# Reshaping a nanobody against a Bradyrhizobium DUF6894 protein

Our target was a DUF6894 domain-containing protein from an unclassified Bradyrhizobium: MTRYFFNVGGIRPFQDTLGEELFDDNAAWQAALDIARHIVASLRPGEGCRLEVMSAGRLIHSIEMTTKPSHAPALVDCDTNLASLR

Our starting binder was this nanobody: QVQLVESGGALVQPGGSLRLSCAASGFVDSIAAVRWYRQAPGKEREWVAGIFLIFDHKSYEDSVEGRFTISRDDARNTVYLQMNSLKPEDTAVYYCAANATDEDGTSYDYWGQGTQVTVSS

In silico complex, binder last:
Amino acid sequence: MTRYFFNVGGIRPFQDTLGEELFDDNAAWQAALDIARHIVASLRPGEGCRLEVMSAGRLIHSIEMTTKPSHAPALVDCDTNLASLR
Amino acid sequence: QVQLVESGGALVQPGGSLRLSCAASGFVDSIAAVRWYRQAPGKEREWVAGIFLIFDHKSYEDSVEGRFTISRDDARNTVYLQMNSLKPEDTAVYYCAANATDEDGTSYDYWGQGTQVTVSS
Repeated sequence: MTRYFFNVGGIRPFQDTLGEELFDDNAAWQAALDIARHIVASLRPGEGCRLEVMSAGRLIHSIEMTTKPSHAPALVDCDTNLASLR
Repeated sequence: QVQLVESGGALVQPGGSLRLSCAASGFVDSIAAVRWYRQAPGKEREWVAGIFLIFDHKSYEDSVEGRFTISRDDARNTVYLQMNSLKPEDTAVYYCAANATDEDGTSYDYWGQGTQVTVSS
């Protein structure tokens, strides 16, 4: 069990000061993907967010989420490269 | 600016069930996450379960997964912890805590006073 902190930057900033205890870095990654999916669904065109997973003061995972401005509300451009999300 | 009140703690027999409530008031729109912690006598406080309200993401500590379920009622600004198949090892004071972000982007932690859960024959 390791403690992970889920921090959000950009249009909806949030600093996780309590954290959650998860089994390992892979469990933290699955949690991060689920959180990112929900964030992307709530973004408006032109908005962006960054989700950073921290443990023991170190960055473990990072997900960058972006949307295109001026497009139809259903258009969302999200980084889906699971091997190197930036 | 946020107040949390826990309720629902009681004495129950092993195998029993309880539902804890964490009712929030004040600046409730600023709450981004709610988590449950517990502290047994002579032990350190430990995380039990959590929900990121703004992300609708739920997570559980391994020993309670499958037995405990966290849920939300946004109309009542309340988060619940349904505890099933309770064991004597679940005996503790249960606290809810909220992570809130003010308009400047600064995050704050708020804690309730705790509710006692006792699982004993």

The site spanned a target loop from Arg12 to Gly19, a strand carrying Glu20, and a helix presenting Asp34, Ile35, His38 and Ile39. Every structure and binding outcome here came from computation, not experiment.

Each step swapped nanobody residues in the parent, the best design up to that point. Numbering ran sequentially along each chain, following no antibody scheme.

## Gly50Asp, Phe55Ile and Ser59Thr

This CDR2 variant's affinity was estimated to be lower than the parent's. Phe55 had rested against target Val8, Ile35 and Ile39, while Ser59 hydrogen-bonded to target Glu20, which Gly50 grazed. The variant could not be placed reliably, so lost packing and repulsion between acids were only possibilities.

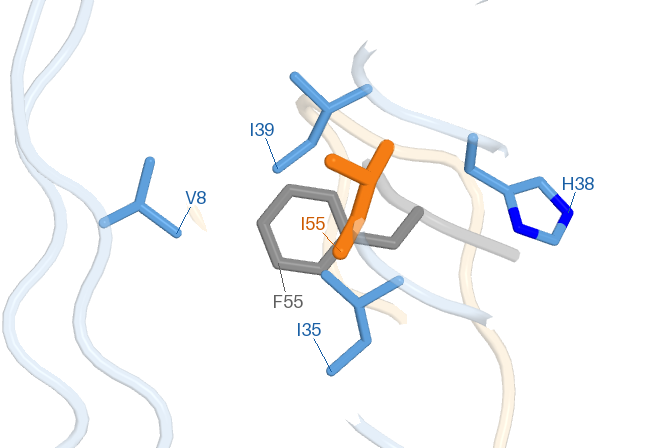
Phe55Ile beside target Val8, Ile35, His38 and Ile39, with the old side chain gray, the new one orange and target residues blue. Only one of the repeated predictions is pictured each time, with dashes for its possible hydrogen bonds; only those that persist from model to model count as bonds in the text.

## Asn99Met and Thr101Val

Predicted affinity showed no real departure from the parent, which stayed. In CDR3, Asn99 had hydrogen-bonded to target Thr17 and touched target Phe14 and Leu18. Methionine lost those bonds but packed against target Phe14 and Asp16, perhaps compensating. Position 101 remained peripheral.

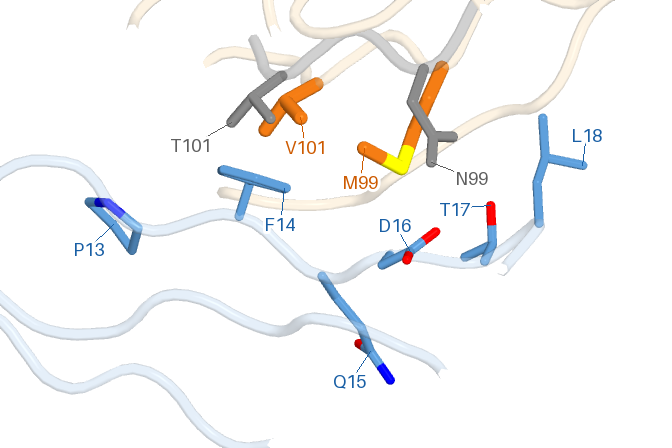
Asn99Met and Thr101Val along target Pro13 through Leu18.

## Phe52Tyr, Phe55Ile and Ser107Tyr

These swaps made a worse predicted binder, with no dependable pose. Both phenylalanines had met target Ile35, and Ser107 had bonded to the backbone of target Gln15. No single swap could be blamed.

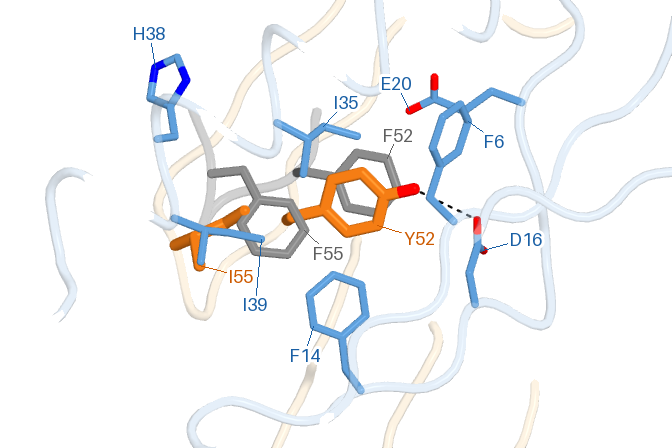
Phe52Tyr and Phe55Ile near target Phe14, Ile35 and Ile39.

## Phe52Met, Phe55Met and Asn99Lys

Compared with the parent, this trio produced looser modelled binding. Flexible chains replaced two rings on the hydrophobic patch around target Ile35, and a charge replaced the amide bonding to target Thr17. The new contacts remained uncertain.

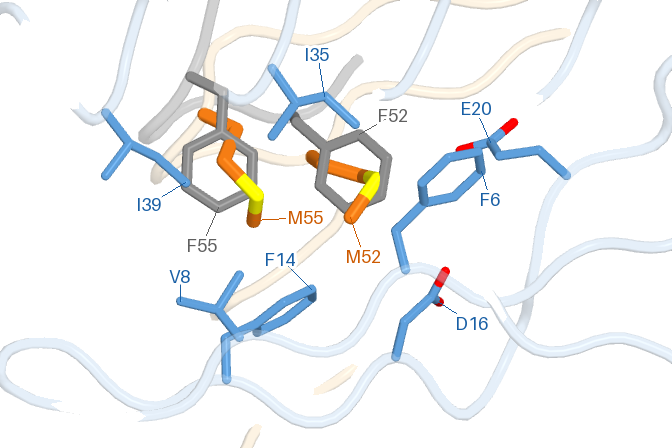
Phe52Met and Phe55Met near target Val8, Phe14 and Ile35.

## Phe52Leu

The Phe52Leu variant's estimated affinity was close to the parent's, and it was not adopted. Leucine held target Phe14 and Ile35 while releasing target Phe6 and Glu20. Elsewhere, nanobody Ile54 reached target Arg12 and nanobody Asn99 lost some loop contact. A smaller hydrophobe apparently sufficed.

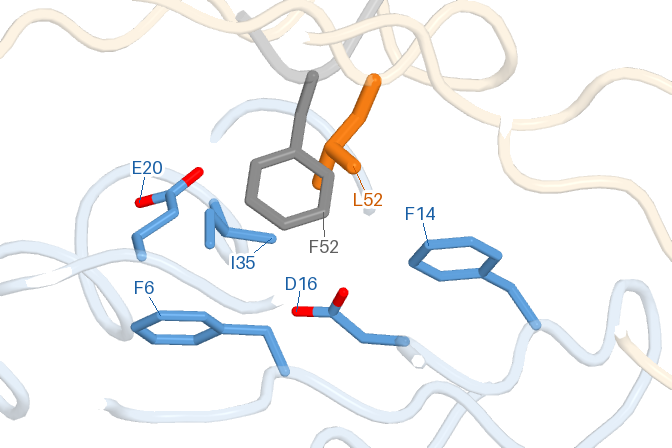
Phe52Leu among target Phe6, Phe14, Glu20 and Ile35.

## Phe52Ser

With Phe52Ser, predicted affinity declined from the parent's, and no trustworthy pose emerged. Unlike leucine, serine was probably too small and polar to bridge target Phe14 and Ile35.

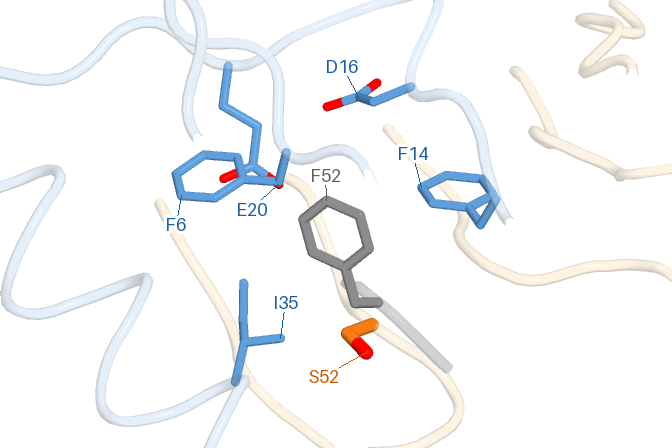
Phe52Ser laid onto the parent's pose, near target Phe14 and Ile35.

## Ile54Trp

Ile54Trp gave a better predicted binder and became the parent. Isoleucine at this CDR2 position had made no lasting contact, whereas tryptophan lay against target Arg12. Its broad ring plausibly supplied both reach and a face well suited to arginine.

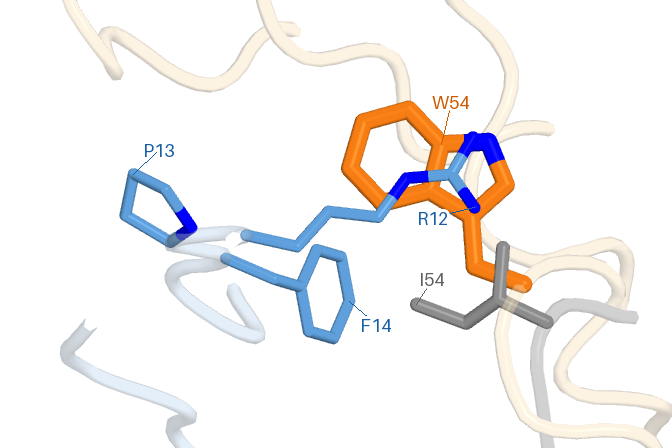
Ile54Trp beside target Arg12, Pro13 and Phe14.

## Ser107Thr

Ser107Thr produced computed binding equivalent to the parent's and was set aside. Threonine preserved the hydrogen bond to the backbone of target Gln15 and also touched target Thr17, without evident benefit.

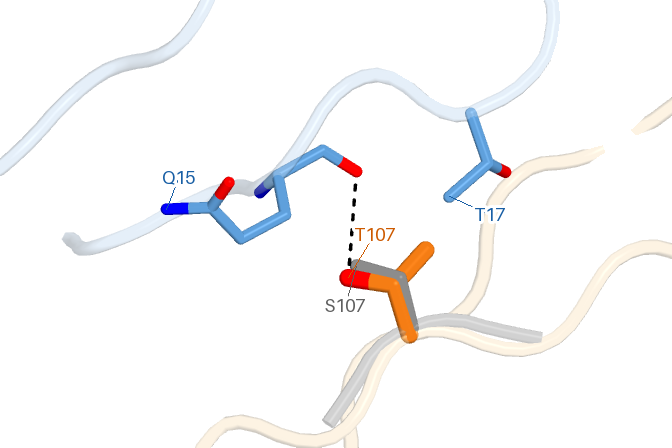
Ser107Thr beside target Gln15 and Thr17.

## Phe55Met and His57Val

This variant's affinity was estimated to be far below the parent's, and its placement was unresolved. Phe55 had covered target Val8, Phe14, Ile35 and Ile39. His57 had lain along the helix, making a hydrogen bond to target Asp34 that valine's side chain could not offer.

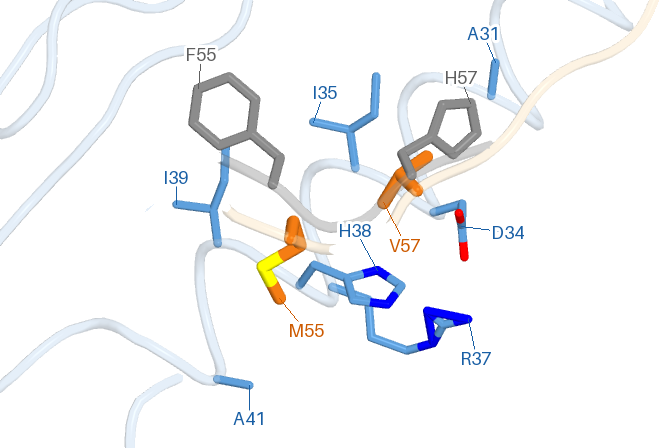
Phe55Met and His57Val laid onto the parent's pose, near target Asp34, Ile35 and Ile39.

## Trp54Tyr and Ser107Leu

Predicted affinity fell steeply from the parent's, leaving no credible pose. The pair shrank the ring against target Arg12 and removed the hydroxyl beside the backbone of target Gln15. Either could have mattered.

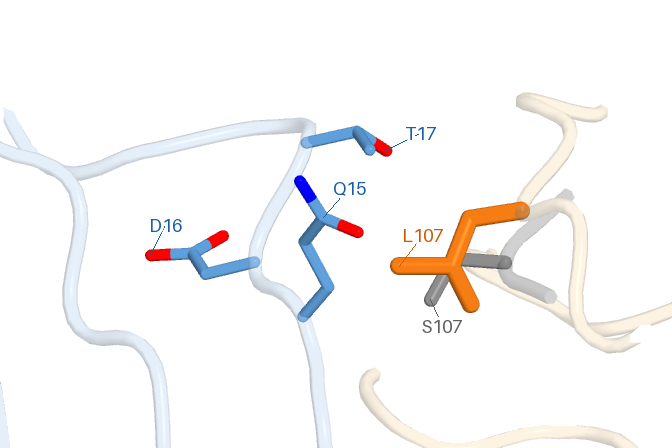
Ser107Leu beside target Gln15, Asp16 and Thr17.

## Asp109Ser

Asp109Ser yielded a better binder in the model and was carried forward. This CDR3 position lost its hydrogen bond to target Thr17 but still touched target Leu18. Nanobody Trp47 gained a backbone hydrogen bond with target Glu21, while nanobody His57 and Ala97 met target His38 and Leu18, respectively. Removing a charge beside leucine may have let the surfaces settle together.

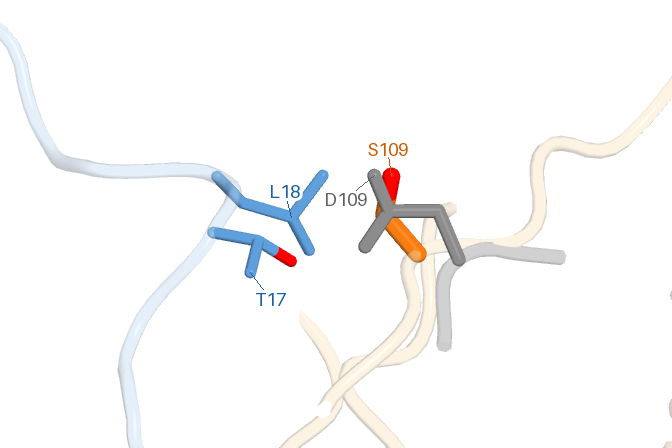
Asp109Ser beside target Thr17 and Leu18.

## Arg35Leu, His57Arg and Asn99His

Against the parent, these swaps produced far looser predicted binding and no reliable arrangement. Arg35 in CDR1 had formed salt bridges with target Asp16 and Glu20, impossible for leucine. That was a plausible cost, although the hydrogen-bond partners of target Asp34 and Thr17 changed too.

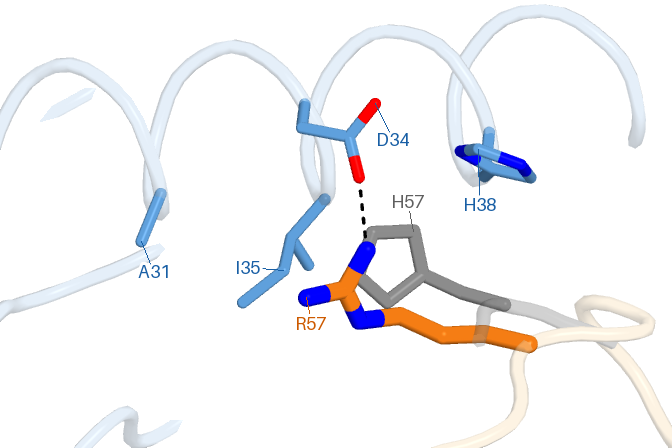
His57Arg beside target Ala31, Asp34, Ile35 and His38.

## Asn99Tyr

The Asn99Tyr variant's estimated affinity was much lower than the parent's. Tyrosine still touched target Phe14 and Leu18 but lost the bond to target Thr17, and nanobody Tyr37 took over from Ala97 against that leucine. Since methionine had surrendered the same bond in a neutral pair, the rigid ring's bulk seemed the likelier problem.

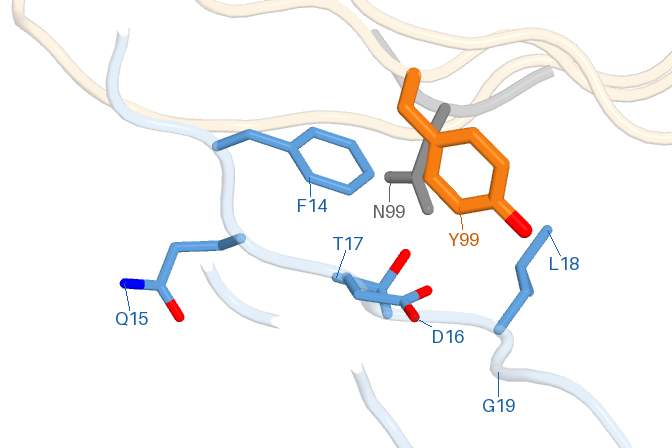
Asn99Tyr near target Phe14, Thr17 and Leu18.

## Thr101Val and Ser107Thr

Predicted affinity improved over the parent's, and both swaps were kept. Thr107 retained the backbone bond to target Gln15 and added contact with target Phe14. Val101, like the threonine before it, only brushed target Pro13 and Phe14. Each swap had appeared in a neutral step on an earlier parent, and these small contact changes did not fully explain the gain.

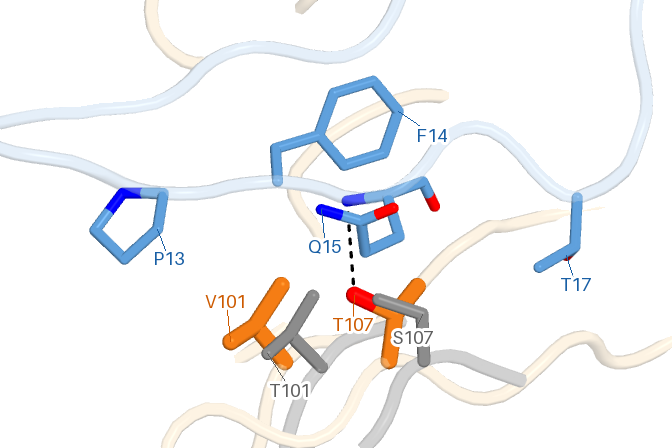
Thr101Val and Ser107Thr near target Pro13, Phe14, Gln15 and Thr17.

## Ala33Tyr, Phe55Tyr and Ser59Arg

Together these made a better predicted binder, our new parent. Tyr33 in CDR1 kept alanine's contact with target Phe14 and added a hydrogen bond to target Glu20. Arg59 replaced serine's hydrogen bond to that glutamate with a salt bridge and leaned on target Ala31 and Ile35.

Tyr55 stayed against target His38 and Ile39, exchanging target Val8 for Ser42. Nanobody Trp54 spread onto target Pro13 and Phe14, while nanobody Phe52, Asn99 and Thr107 gave up some contact. Better pairing with the glutamate was an attractive explanation, but no swap was isolated.

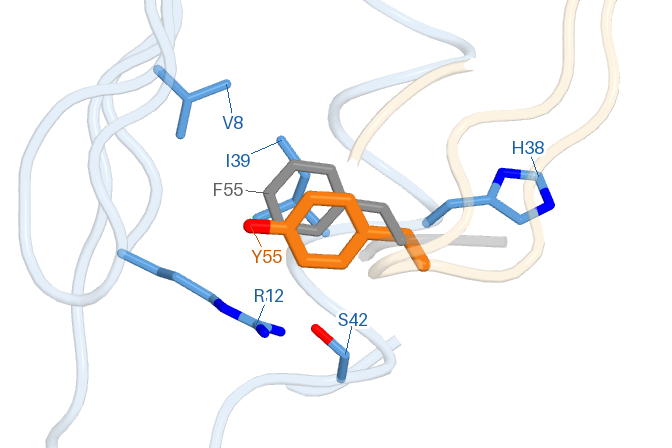
Phe55Tyr near target Val8, His38, Ile39 and Ser42.

## Tyr33Phe, Asn99Tyr and Ser109Arg

This combination produced much looser computed binding than the parent, without a convincing pose. It removed the hydroxyl bonding to target Glu20, put a charge back beside target Leu18, and repeated Asn99Tyr, already costly alone.

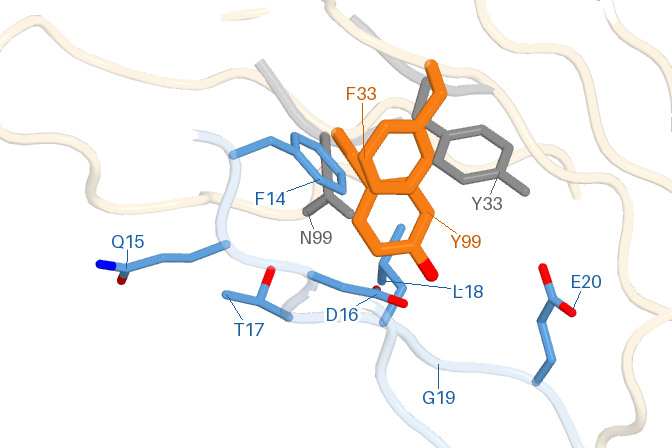
Tyr33Phe and Asn99Tyr laid onto the parent's pose, near target Phe14, Thr17 and Glu20.

## Trp54Asp

The Trp54Asp variant's affinity was estimated to be below the parent's. Tryptophan had covered target Arg12, Pro13 and Phe14, whereas aspartate found no stable partner. Some helix contacts also slipped, and nanobody Arg45 approached the like-charged target Arg3. Broad packing seemed more useful at position 54 than an opposite charge.

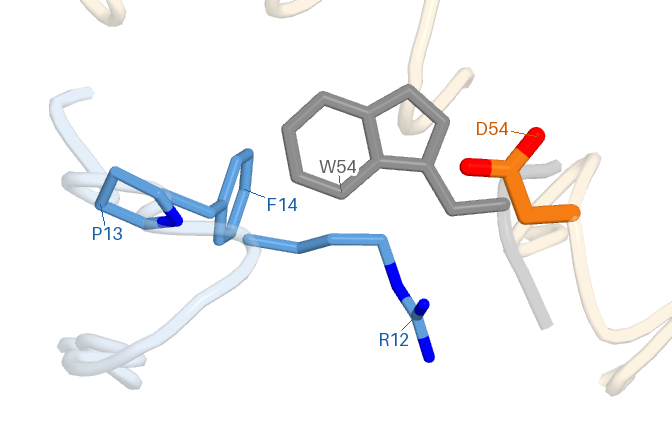
Trp54Asp beside target Arg12, Pro13 and Phe14.

## Phe52Tyr and Thr107Glu

Predicted affinity dropped sharply from the parent's, and the geometry was uncertain. Tyrosine added a hydroxyl where Phe52 had nestled among target Val8, Phe14 and Ile35, while glutamate replaced the small residue bonding to target Gln15. Either might have fitted poorly.

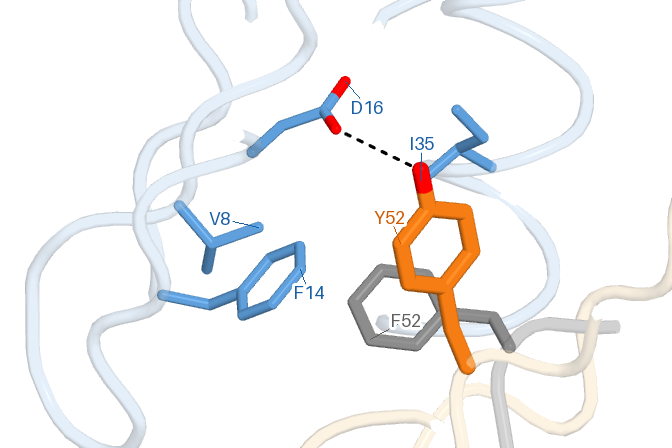
Phe52Tyr among target Val8, Phe14, Asp16 and Ile35.

## Trp54Val and Tyr55Phe

This pair gave a worse predicted binder than the parent. Valine only grazed target Arg12, abandoning tryptophan's wider coverage of the loop. Phe55 held target Ile39 but lost target His38 and Ser42, and nanobody His57 and Arg59 shed some helix packing. Both swaps may have contributed.

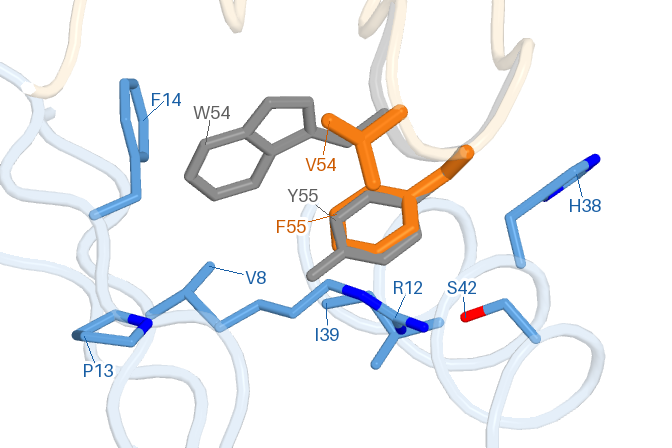
Trp54Val and Tyr55Phe near target Arg12, Phe14, His38, Ile39 and Ser42.

## The swaps carried forward

The best design combined Ala33Tyr, Ile54Trp, Phe55Tyr, Ser59Arg, Thr101Val, Ser107Thr and Asp109Ser, and was predicted to bind far better than the start: QVQLVESGGALVQPGGSLRLSCAASGFVDSIAYVRWYRQAPGKEREWVAGIFLWYDHKRYEDSVEGRFTISRDDARNTVYLQMNSLKPEDTAVYYCAANAVDEDGTTYSYWGQGTQVTVSS

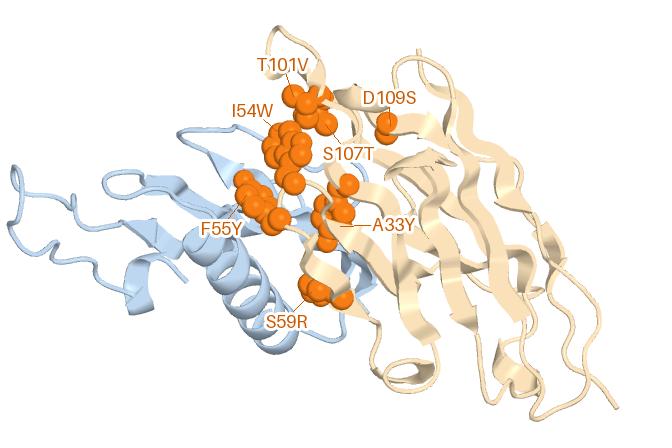
The final complex, with the target pale blue, the binder pale orange and the changed side chains as orange spheres.

## What this target wanted

So what did the predictions favor? Around target Phe14 and Ile35, they favored hydrophobic coverage from phenylalanine or leucine at nanobody position 52, with tryptophan at 54 extending over target Arg12. Nanobody Tyr55 and His57 lined the helix, and nanobody Tyr33, Arg35 and Arg59 offered a hydroxyl and positive charges to target Glu20, although these five positions were changed only in combinations.

Along the target loop, they favored compact, neutral, polar side chains at nanobody positions 99, 107 and 109. The unchanged framework residues Trp47 and Trp111 covered target Leu22 and Leu18, respectively.

The clearest things to avoid in the binder, according to single-swap predictions, were serine at 52, aspartate at 54 or 109, and tyrosine at 99.